Tuning a minibinder against a bacterial HIT domain-containing protein

The starting design was a 66-residue minibinder that laid its first helix and first strand against a mostly helical patch of a bacterial HIT domain-containing protein. Every structure and effect described here was computed, not measured.

Target: MHTLIHERVEAAVRGENPCVICRMSSGWAVLGDHQFLPGYSLLLADPIVDDLNDLPHEDRQQFLMDMATLGDAVLAITDAYRINYSIPGNEDPALHAHLHPRYEWEPAAMKSESVWAYSSEDHASRAFDKERDEPLMSAMRQYLTQRGSSTPTLIWN

Starting binder: MTKEERRGANPRTELLYAELTQRGFDFIPKVALDGQSITILPDEEDVPEIERLVKEYDLDITVKAQ

The two are predicted to dock like this:
Amino acid sequence: MHTLIHERVEAAVRGENPCVICRMSSGWAVLGDHQFLPGYSLLLADPIVDDLNDLPHEDRQQFLMDMATLGDAVLAITDAYRINYSIPGNEDPALHAHLHPRYEWEPAAMKSESVWAYSSEDHASRAFDKERDEPLMSAMRQYLTQRGSSTPTLIWN
Amino acid sequence: MTKEERRGANPRTELLYAELTQRGFDFIPKVALDGQSITILPDEEDVPEIERLVKEYDLDITVKAQ
Repeated sequence: MHTLIHERVEAAVRGENPCVICRMSSGWAVLGDHQFLPGYSLLLADPIVDDLNDLPHEDRQQFLMDMATLGDAVLAITDAYRINYSIPGNEDPALHAHLHPRYEWEPAAMKSESVWAYSSEDHASRAFDKERDEPLMSAMRQYLTQRGSSTPTLIWN
Repeated sequence: MTKEERRGANPRTELLYAELTQRGFDFIPKVALDGQSITILPDEEDVPEIERLVKEYDLDITVKAQ
């Protein structure tokens, strides 16, 4: 089955995915299609597997650590106070993690809710825009590069 | 250059990042909600030199100690 995530991973491999922040050990860090919560990112597993639990343990550890490291970048680069991490996969069973940053300016009613409580209209209210979002992507790429996220060991002198 | 040409999406921003990295500065590039306003957060002792480089690159980037 060829899914949207398959298409996005294939485009990333060809250098044709405009949302790509950088390559990480376990896959591709990308900005999400919607930026109503600015910095909404995904980690797209590459090689593609159906589910987190299909990964051999060593690869699974790497994916989860890369997911958390990507979250560190979001928290460092934005004013988000928290990340909502999720790996549902019900509609698209190519392994990918969602990282939704959460902000103090969100409506009070939404602060205690999962990000998935927002309506489809809320999610769609601010689309990804390459020109607008490039400074965010560049800053995240710089942060991850300085931390050696695509290199297992960083020796700082 | 226009004000917009000096802000976040400017290709010179990545050149600045590369130079700061080459010089060994530890810094965080923080991006405001508007997606365009950048603040560079280095160690306090590095602020003056990084401000000089920002000006040299003709970029509208704020520098504040971490």

On the binder's helix, E14 formed a salt bridge with target R141 and a hydrogen bond with target S138, while Y17 and T21 met target Q142. On its strand, P29 nestled against target I77, A139 and Q142, K30 paired with target D79, and V31 bonded backbone to backbone with target I77. In the following loop, L33 rested on target P38 and W105. This design was the current lead at the outset, and all mutations below are in the binder.

1. With G8→F, E14→Y and Q36→F in place, predicted binding fell sharply. No reliable complex emerged, so the new contacts were unknown. Tyrosine could not have kept E14's salt bridge to target R141, though any of the bulky aromatics may have contributed.

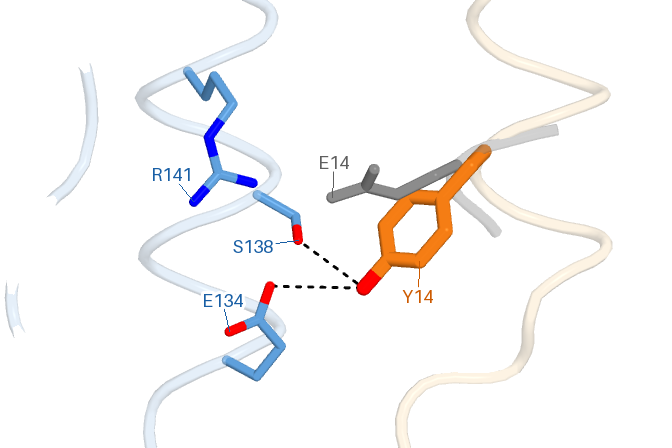
E14→Y, with the old side chain gray, the new one orange, and target E134, S138 and R141 blue. In every panel, a dashed line is a polar contact in that particular model; the description keeps to bonds found in a majority of the models.

2. Swapped into the current lead, P29→K and V31→I severely impaired modelled binding and left the binder's placement uncertain. Both original residues had leaned on target I77. A long, charged lysine probably suited that greasy spot poorly, and isoleucine may have crowded it.

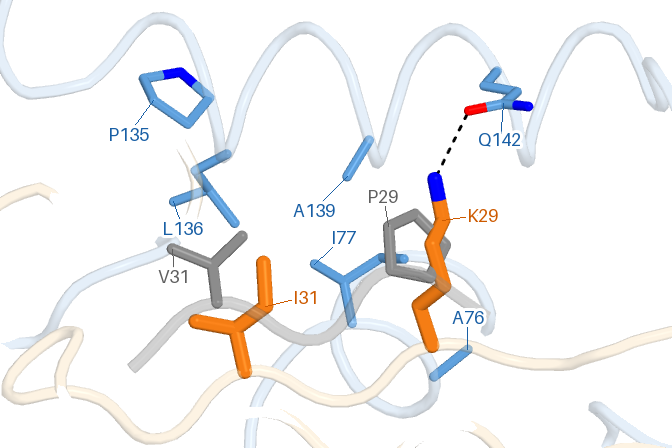
V31→I and P29→K among target I77, L136, A139 and Q142.

3. Y17→N and L33→W greatly weakened predicted binding, with no trustworthy docking. Asparagine removed the ring that had covered target S138 and Q142, while tryptophan added bulk where leucine had met target P38 and W105. Either could have been responsible.

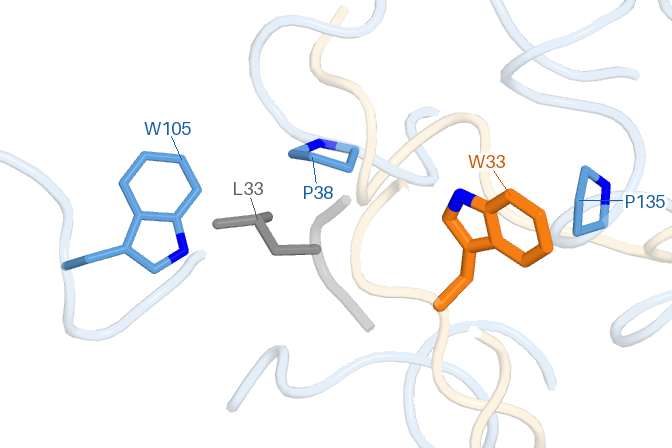
L33→W, overlaid on the earlier pose, near target P38 and W105.

4. In the P29→E, Q36→D variant, computed recognition of the target was far poorer than in the current lead. No clear binding mode was found. As in design 2, a charge replaced the proline beside target I77, plausibly a costly place to bury one. The shorter aspartate may also have missed Q36's hydrogen bond to the target R132 backbone.

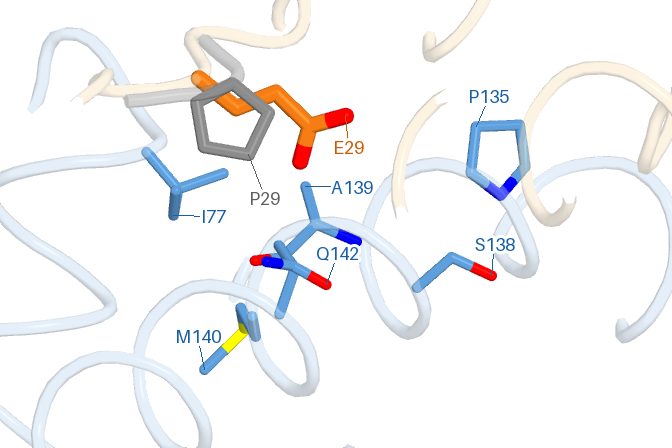
P29→E, overlaid on the earlier pose, near target I77, A139 and Q142.

5. For P11→K, A32→G and L33→P, the predicted binding outlook was strongly positive, and all three were carried forward. Position 33 traded packing on target P38 and W105 for a backbone hydrogen bond to target R126. Positions 11 and 32 made no lasting contact, yet binder K3, R6 and R7 now reached target E131, R7 through a salt bridge. Removing a proline may have let the helix settle, but no mutation was tested alone.

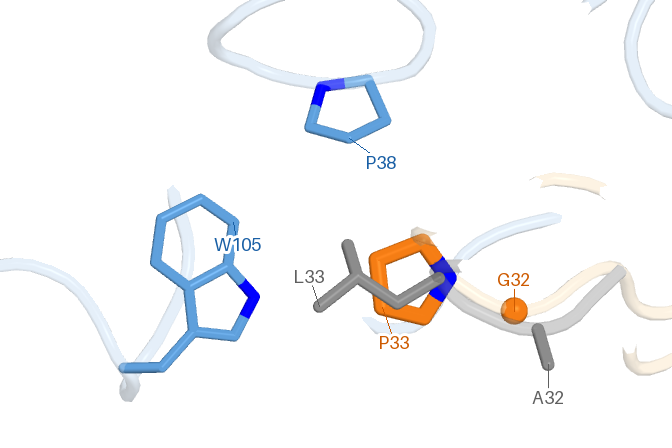
L33→P and A32→G beside target P38 and W105.

6. With T13→I, Y17→I and P33→S in place, expected binding dropped steeply, and the binder could not be placed with confidence. T13 had made no regular contact, so the likelier causes were losing the ring against target S138 and Q142 or loosening the loop near target R126.

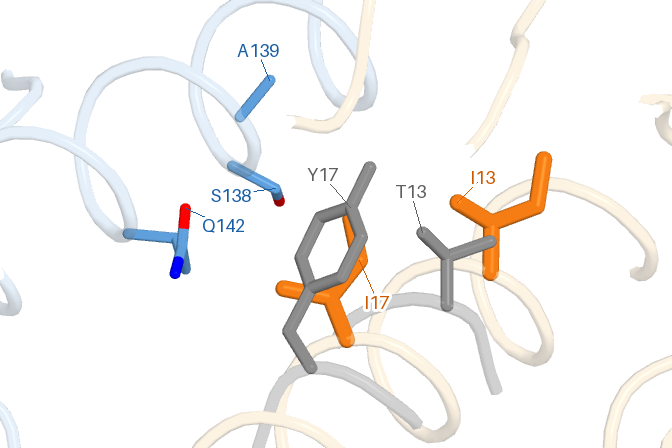
Y17→I and T13→I with target S138, A139 and Q142.

7. Introduced into the current lead, E14→L and Y17→I badly impaired predicted binding. There was no dependable structure to inspect, but leucine could not have reproduced E14's polar bonds to target S138 and R141, and branched isoleucine was probably a poor substitute for a flat ring.

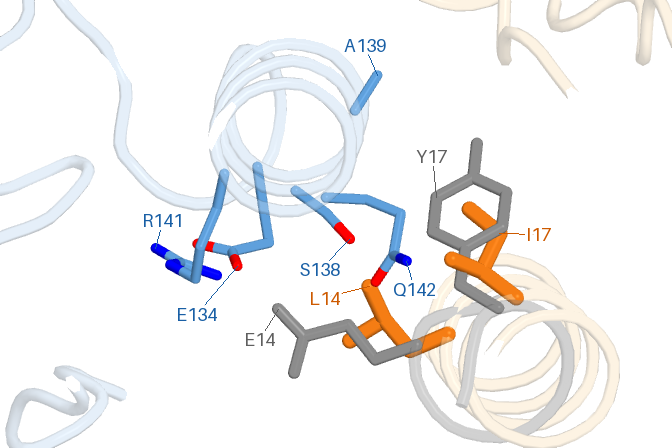
E14→L and Y17→I facing target S138, R141 and Q142.

8. R6→G, F27→L and D34→Y greatly weakened modelled binding and left the complex unresolved. R6 had lain against target E131 and F27 against target Q142, while D34 only grazed target R126 and R132. Lost packing or a glycine-destabilized helix could explain the result.

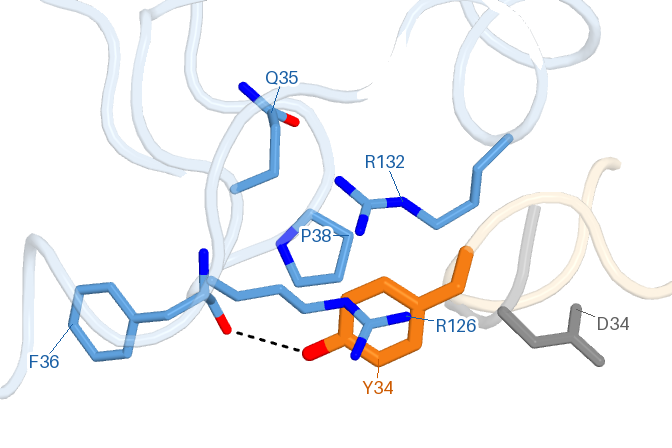
D34→Y near target P38, R126 and R132.

9. In the Y17→F, Q36→K variant, predicted recognition was about equal to that of the current lead, which was kept. Phenylalanine still covered target S138 and Q142 and added target A139, suggesting that the hydroxyl was dispensable. Q36 had only brushed the target in this lead, so little was lost when lysine made no stable contact.

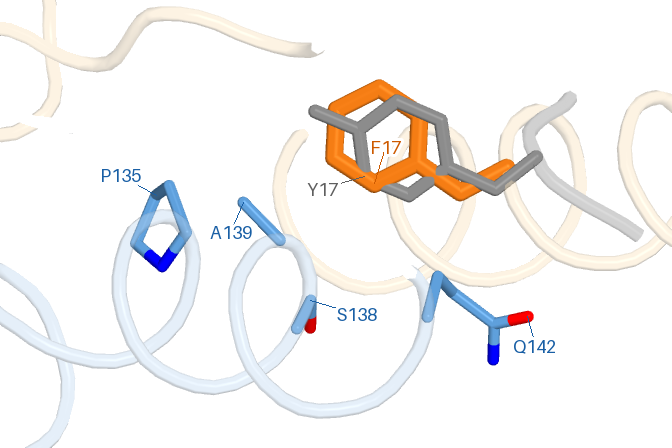
Y17→F against target S138, A139 and Q142.

10. For F27→M, K30→D and G35→R, the computed outlook was strongly negative, with no credible bound arrangement. Reversing K30's charge probably turned attraction to target D79 into repulsion. Arginine may also have been too large for glycine's place near target R132 and P135.

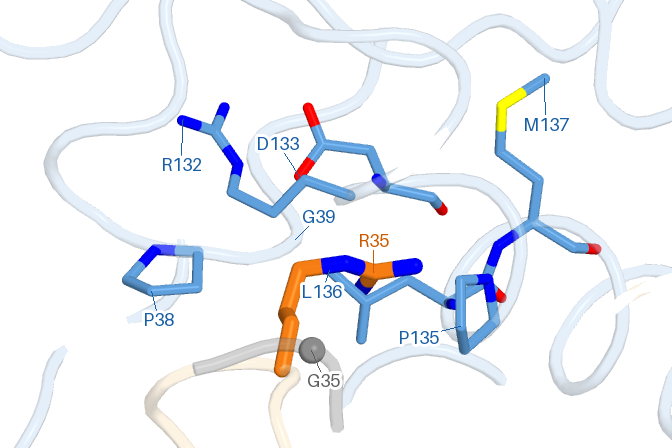
G35→R, overlaid on the earlier pose, near target R132, P135 and L136.

11. With K3→H and P33→D in place, predicted binding stayed about level, and neither was retained. Histidine remained against target E131 and added a hydrogen bond to it. Aspartate exchanged the bond to target R126 for contacts with target Y103 and W105, perhaps offset by the like charge of nearby target D79.

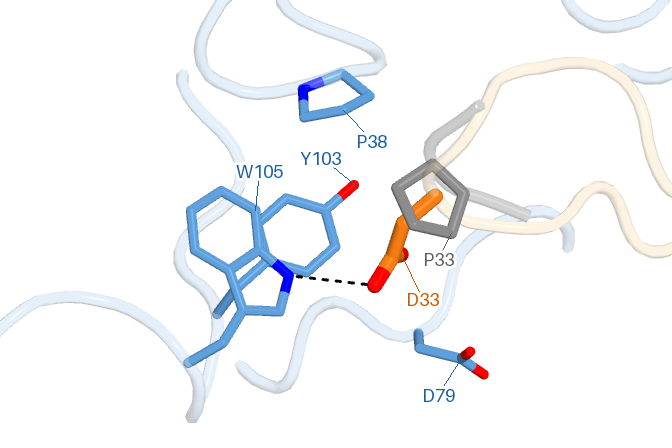
P33→D with target D79, Y103 and W105.

12. Swapped into the current lead, R6→M and T21→S boosted modelled binding, and both were carried forward. Methionine kept the packing on target E131, and serine kept the hydrogen bond to target Q142. Binder K3 gained salt bridges to target D129 and E131, although P33 let go of target R126. Removing a neighboring positive charge may have helped K3 engage those acids.

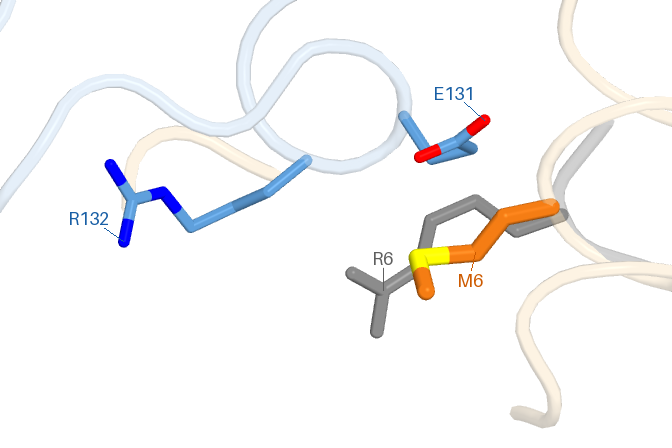
R6→M beside target E131 and R132.

13. M6→R and I38→V weakened predicted binding. The restored arginine still touched target E131, but K3 lost its bridge to target D129, consistent with competition between the positive side chains. On the binder's second strand, the smaller valine also gave up most of I38's contact with target P135.

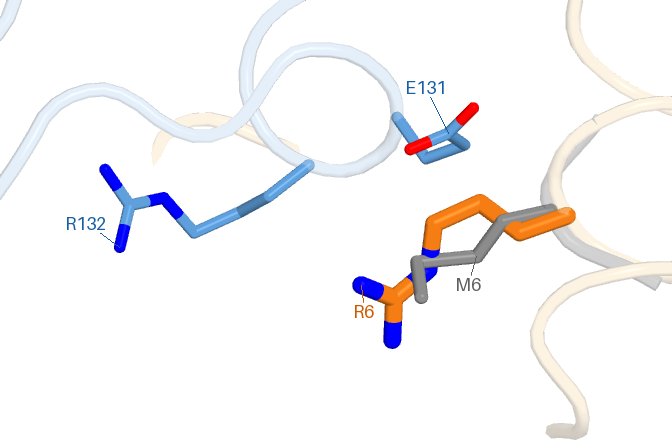
M6→R beside target E131 and R132.

14. In the K30→R, D34→P variant, computed recognition was poorer than in the current lead. Arginine preserved the salt bridge to target D79 and the hydrogen bonds to the target backbone at A76 and T78, while proline made fuller contact with target R126. The contacts did not explain the decline.

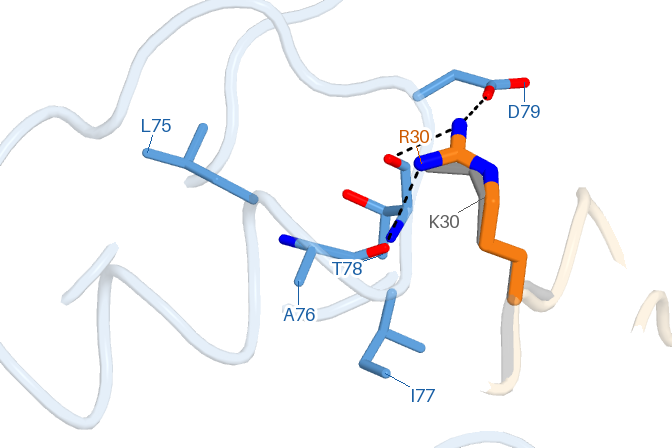
K30→R with target A76, T78 and D79.

15. For Y17→L and F27→S, the predicted outlook was negative. Leucine maintained packing on target S138 and Q142, but serine abandoned F27's contacts with target Q142 and Q146, and K30's bridge to target D79 disappeared. That made position 27 the likelier cause.

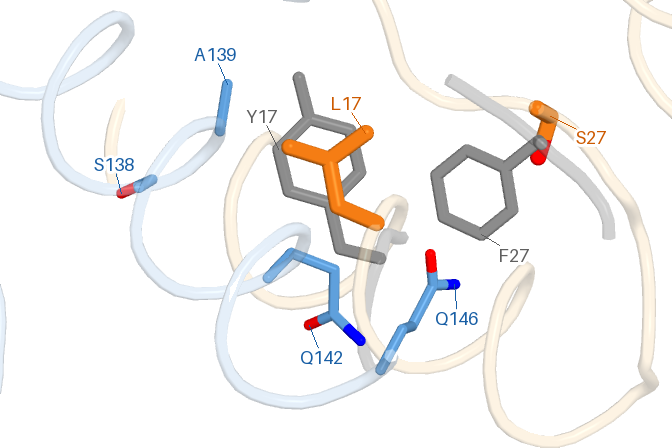
Y17→L and F27→S along target S138, Q142 and Q146.

16. With N10→D, E14→D and I38→L in place, modelled binding fell sharply. Position 10 lost its hydrogen bond to the target E131 backbone, position 14 no longer bridged to target R141, and L38 scarcely reached target P135. Both aspartates sat near target E134, which probably added repulsion.

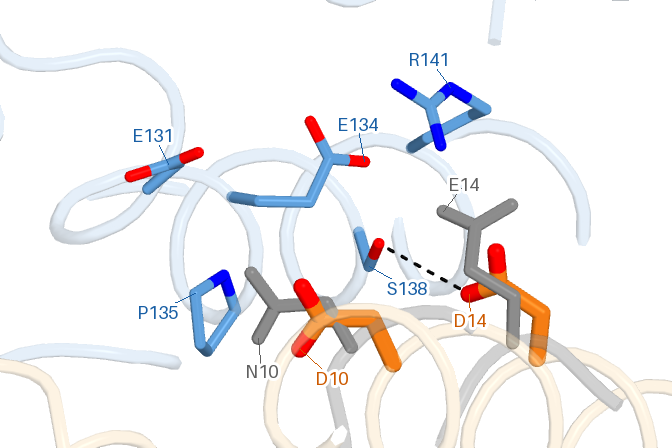
E14→D and N10→D near target E131, E134 and R141.

17. Built into the current lead, E14→N, F27→Q and I28→W severely impaired expected binding. Asparagine held on to target S138 but not target R141, and glutamine lost F27's contacts. Tryptophan lay on target Q142, Y143 and Q146 instead of target A76, but this apparently could not repay the losses, which included K30's bridge to target D79.

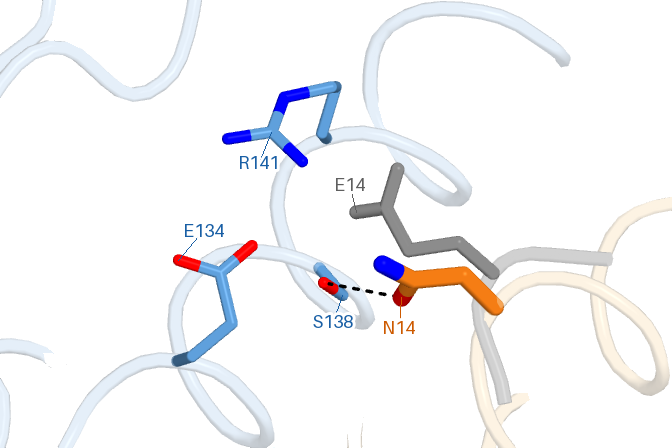
E14→N with target E134, S138 and R141.

18. N10→G, I28→V and D34→K greatly weakened predicted binding. Valine still touched target A76, and K34 gained a backbone hydrogen bond to target R126. Glycine, however, gave up N10's hold on target E131, E134 and P135, and binder K3 lost its salt bridges, suggesting a loosened helix.

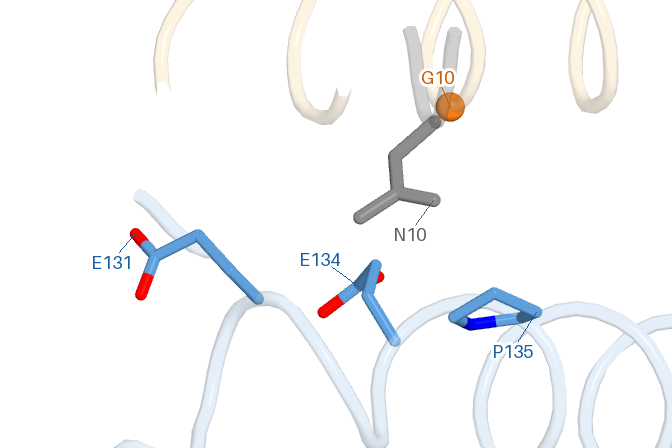
N10→G near target E131, E134 and P135.

19. In the M6→F, N10→D, V31→A variant, modelled recognition was far poorer than in the current lead. Positions 6 and 10 both lost contact with target E131. Alanine kept the backbone bond to target I77 but not valine's packing against it, so helix and strand probably both suffered.

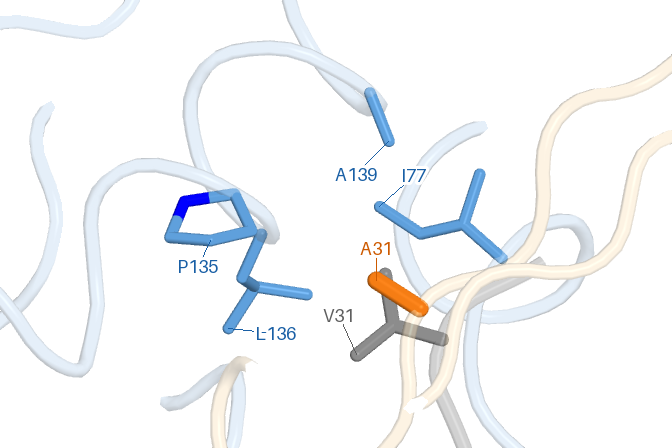
V31→A beside target I77 and L136.

The best design overall was design 12, carrying R6→M, P11→K, T21→S, A32→G and L33→P. It was predicted to bind far better than the start.

Final binder: MTKEEMRGANKRTELLYAELSQRGFDFIPKVGPDGQSITILPDEEDVPEIERLVKEYDLDITVKAQ

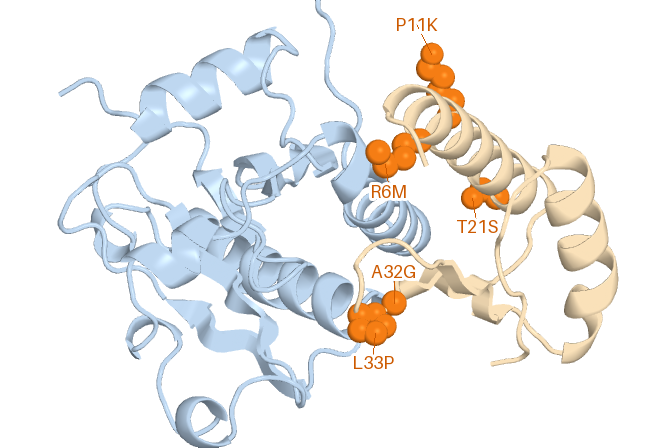
The final complex, with the target pale blue, the binder pale orange and side chains changed from the start as orange spheres.

Because mutations came in groups, the preferences at single positions are inferences. Along the binder's helix, the predictions favored positive K3 and R7 facing the target's acidic D129/E131 patch, with neutral, flexible methionine at 6. They also favored asparagine at 10 to bond to the target backbone, glutamate at 14 to reach target R141, an aromatic ring at 17, and a small hydroxyl side chain at 21 for target Q142.

On the binder's strands, they favored phenylalanine at 27 against target Q142 and Q146, compact nonpolar P29 and V31 around target I77, lysine at 30 for target D79, and isoleucine at 38 over target P135. Loop positions 33 and 36 tolerated some change. The features to avoid, going by the predictions, were proline or new glycines within the helix, charge at 29, acids at 10 or 30, and shorter side chains at 14, 27 or 38.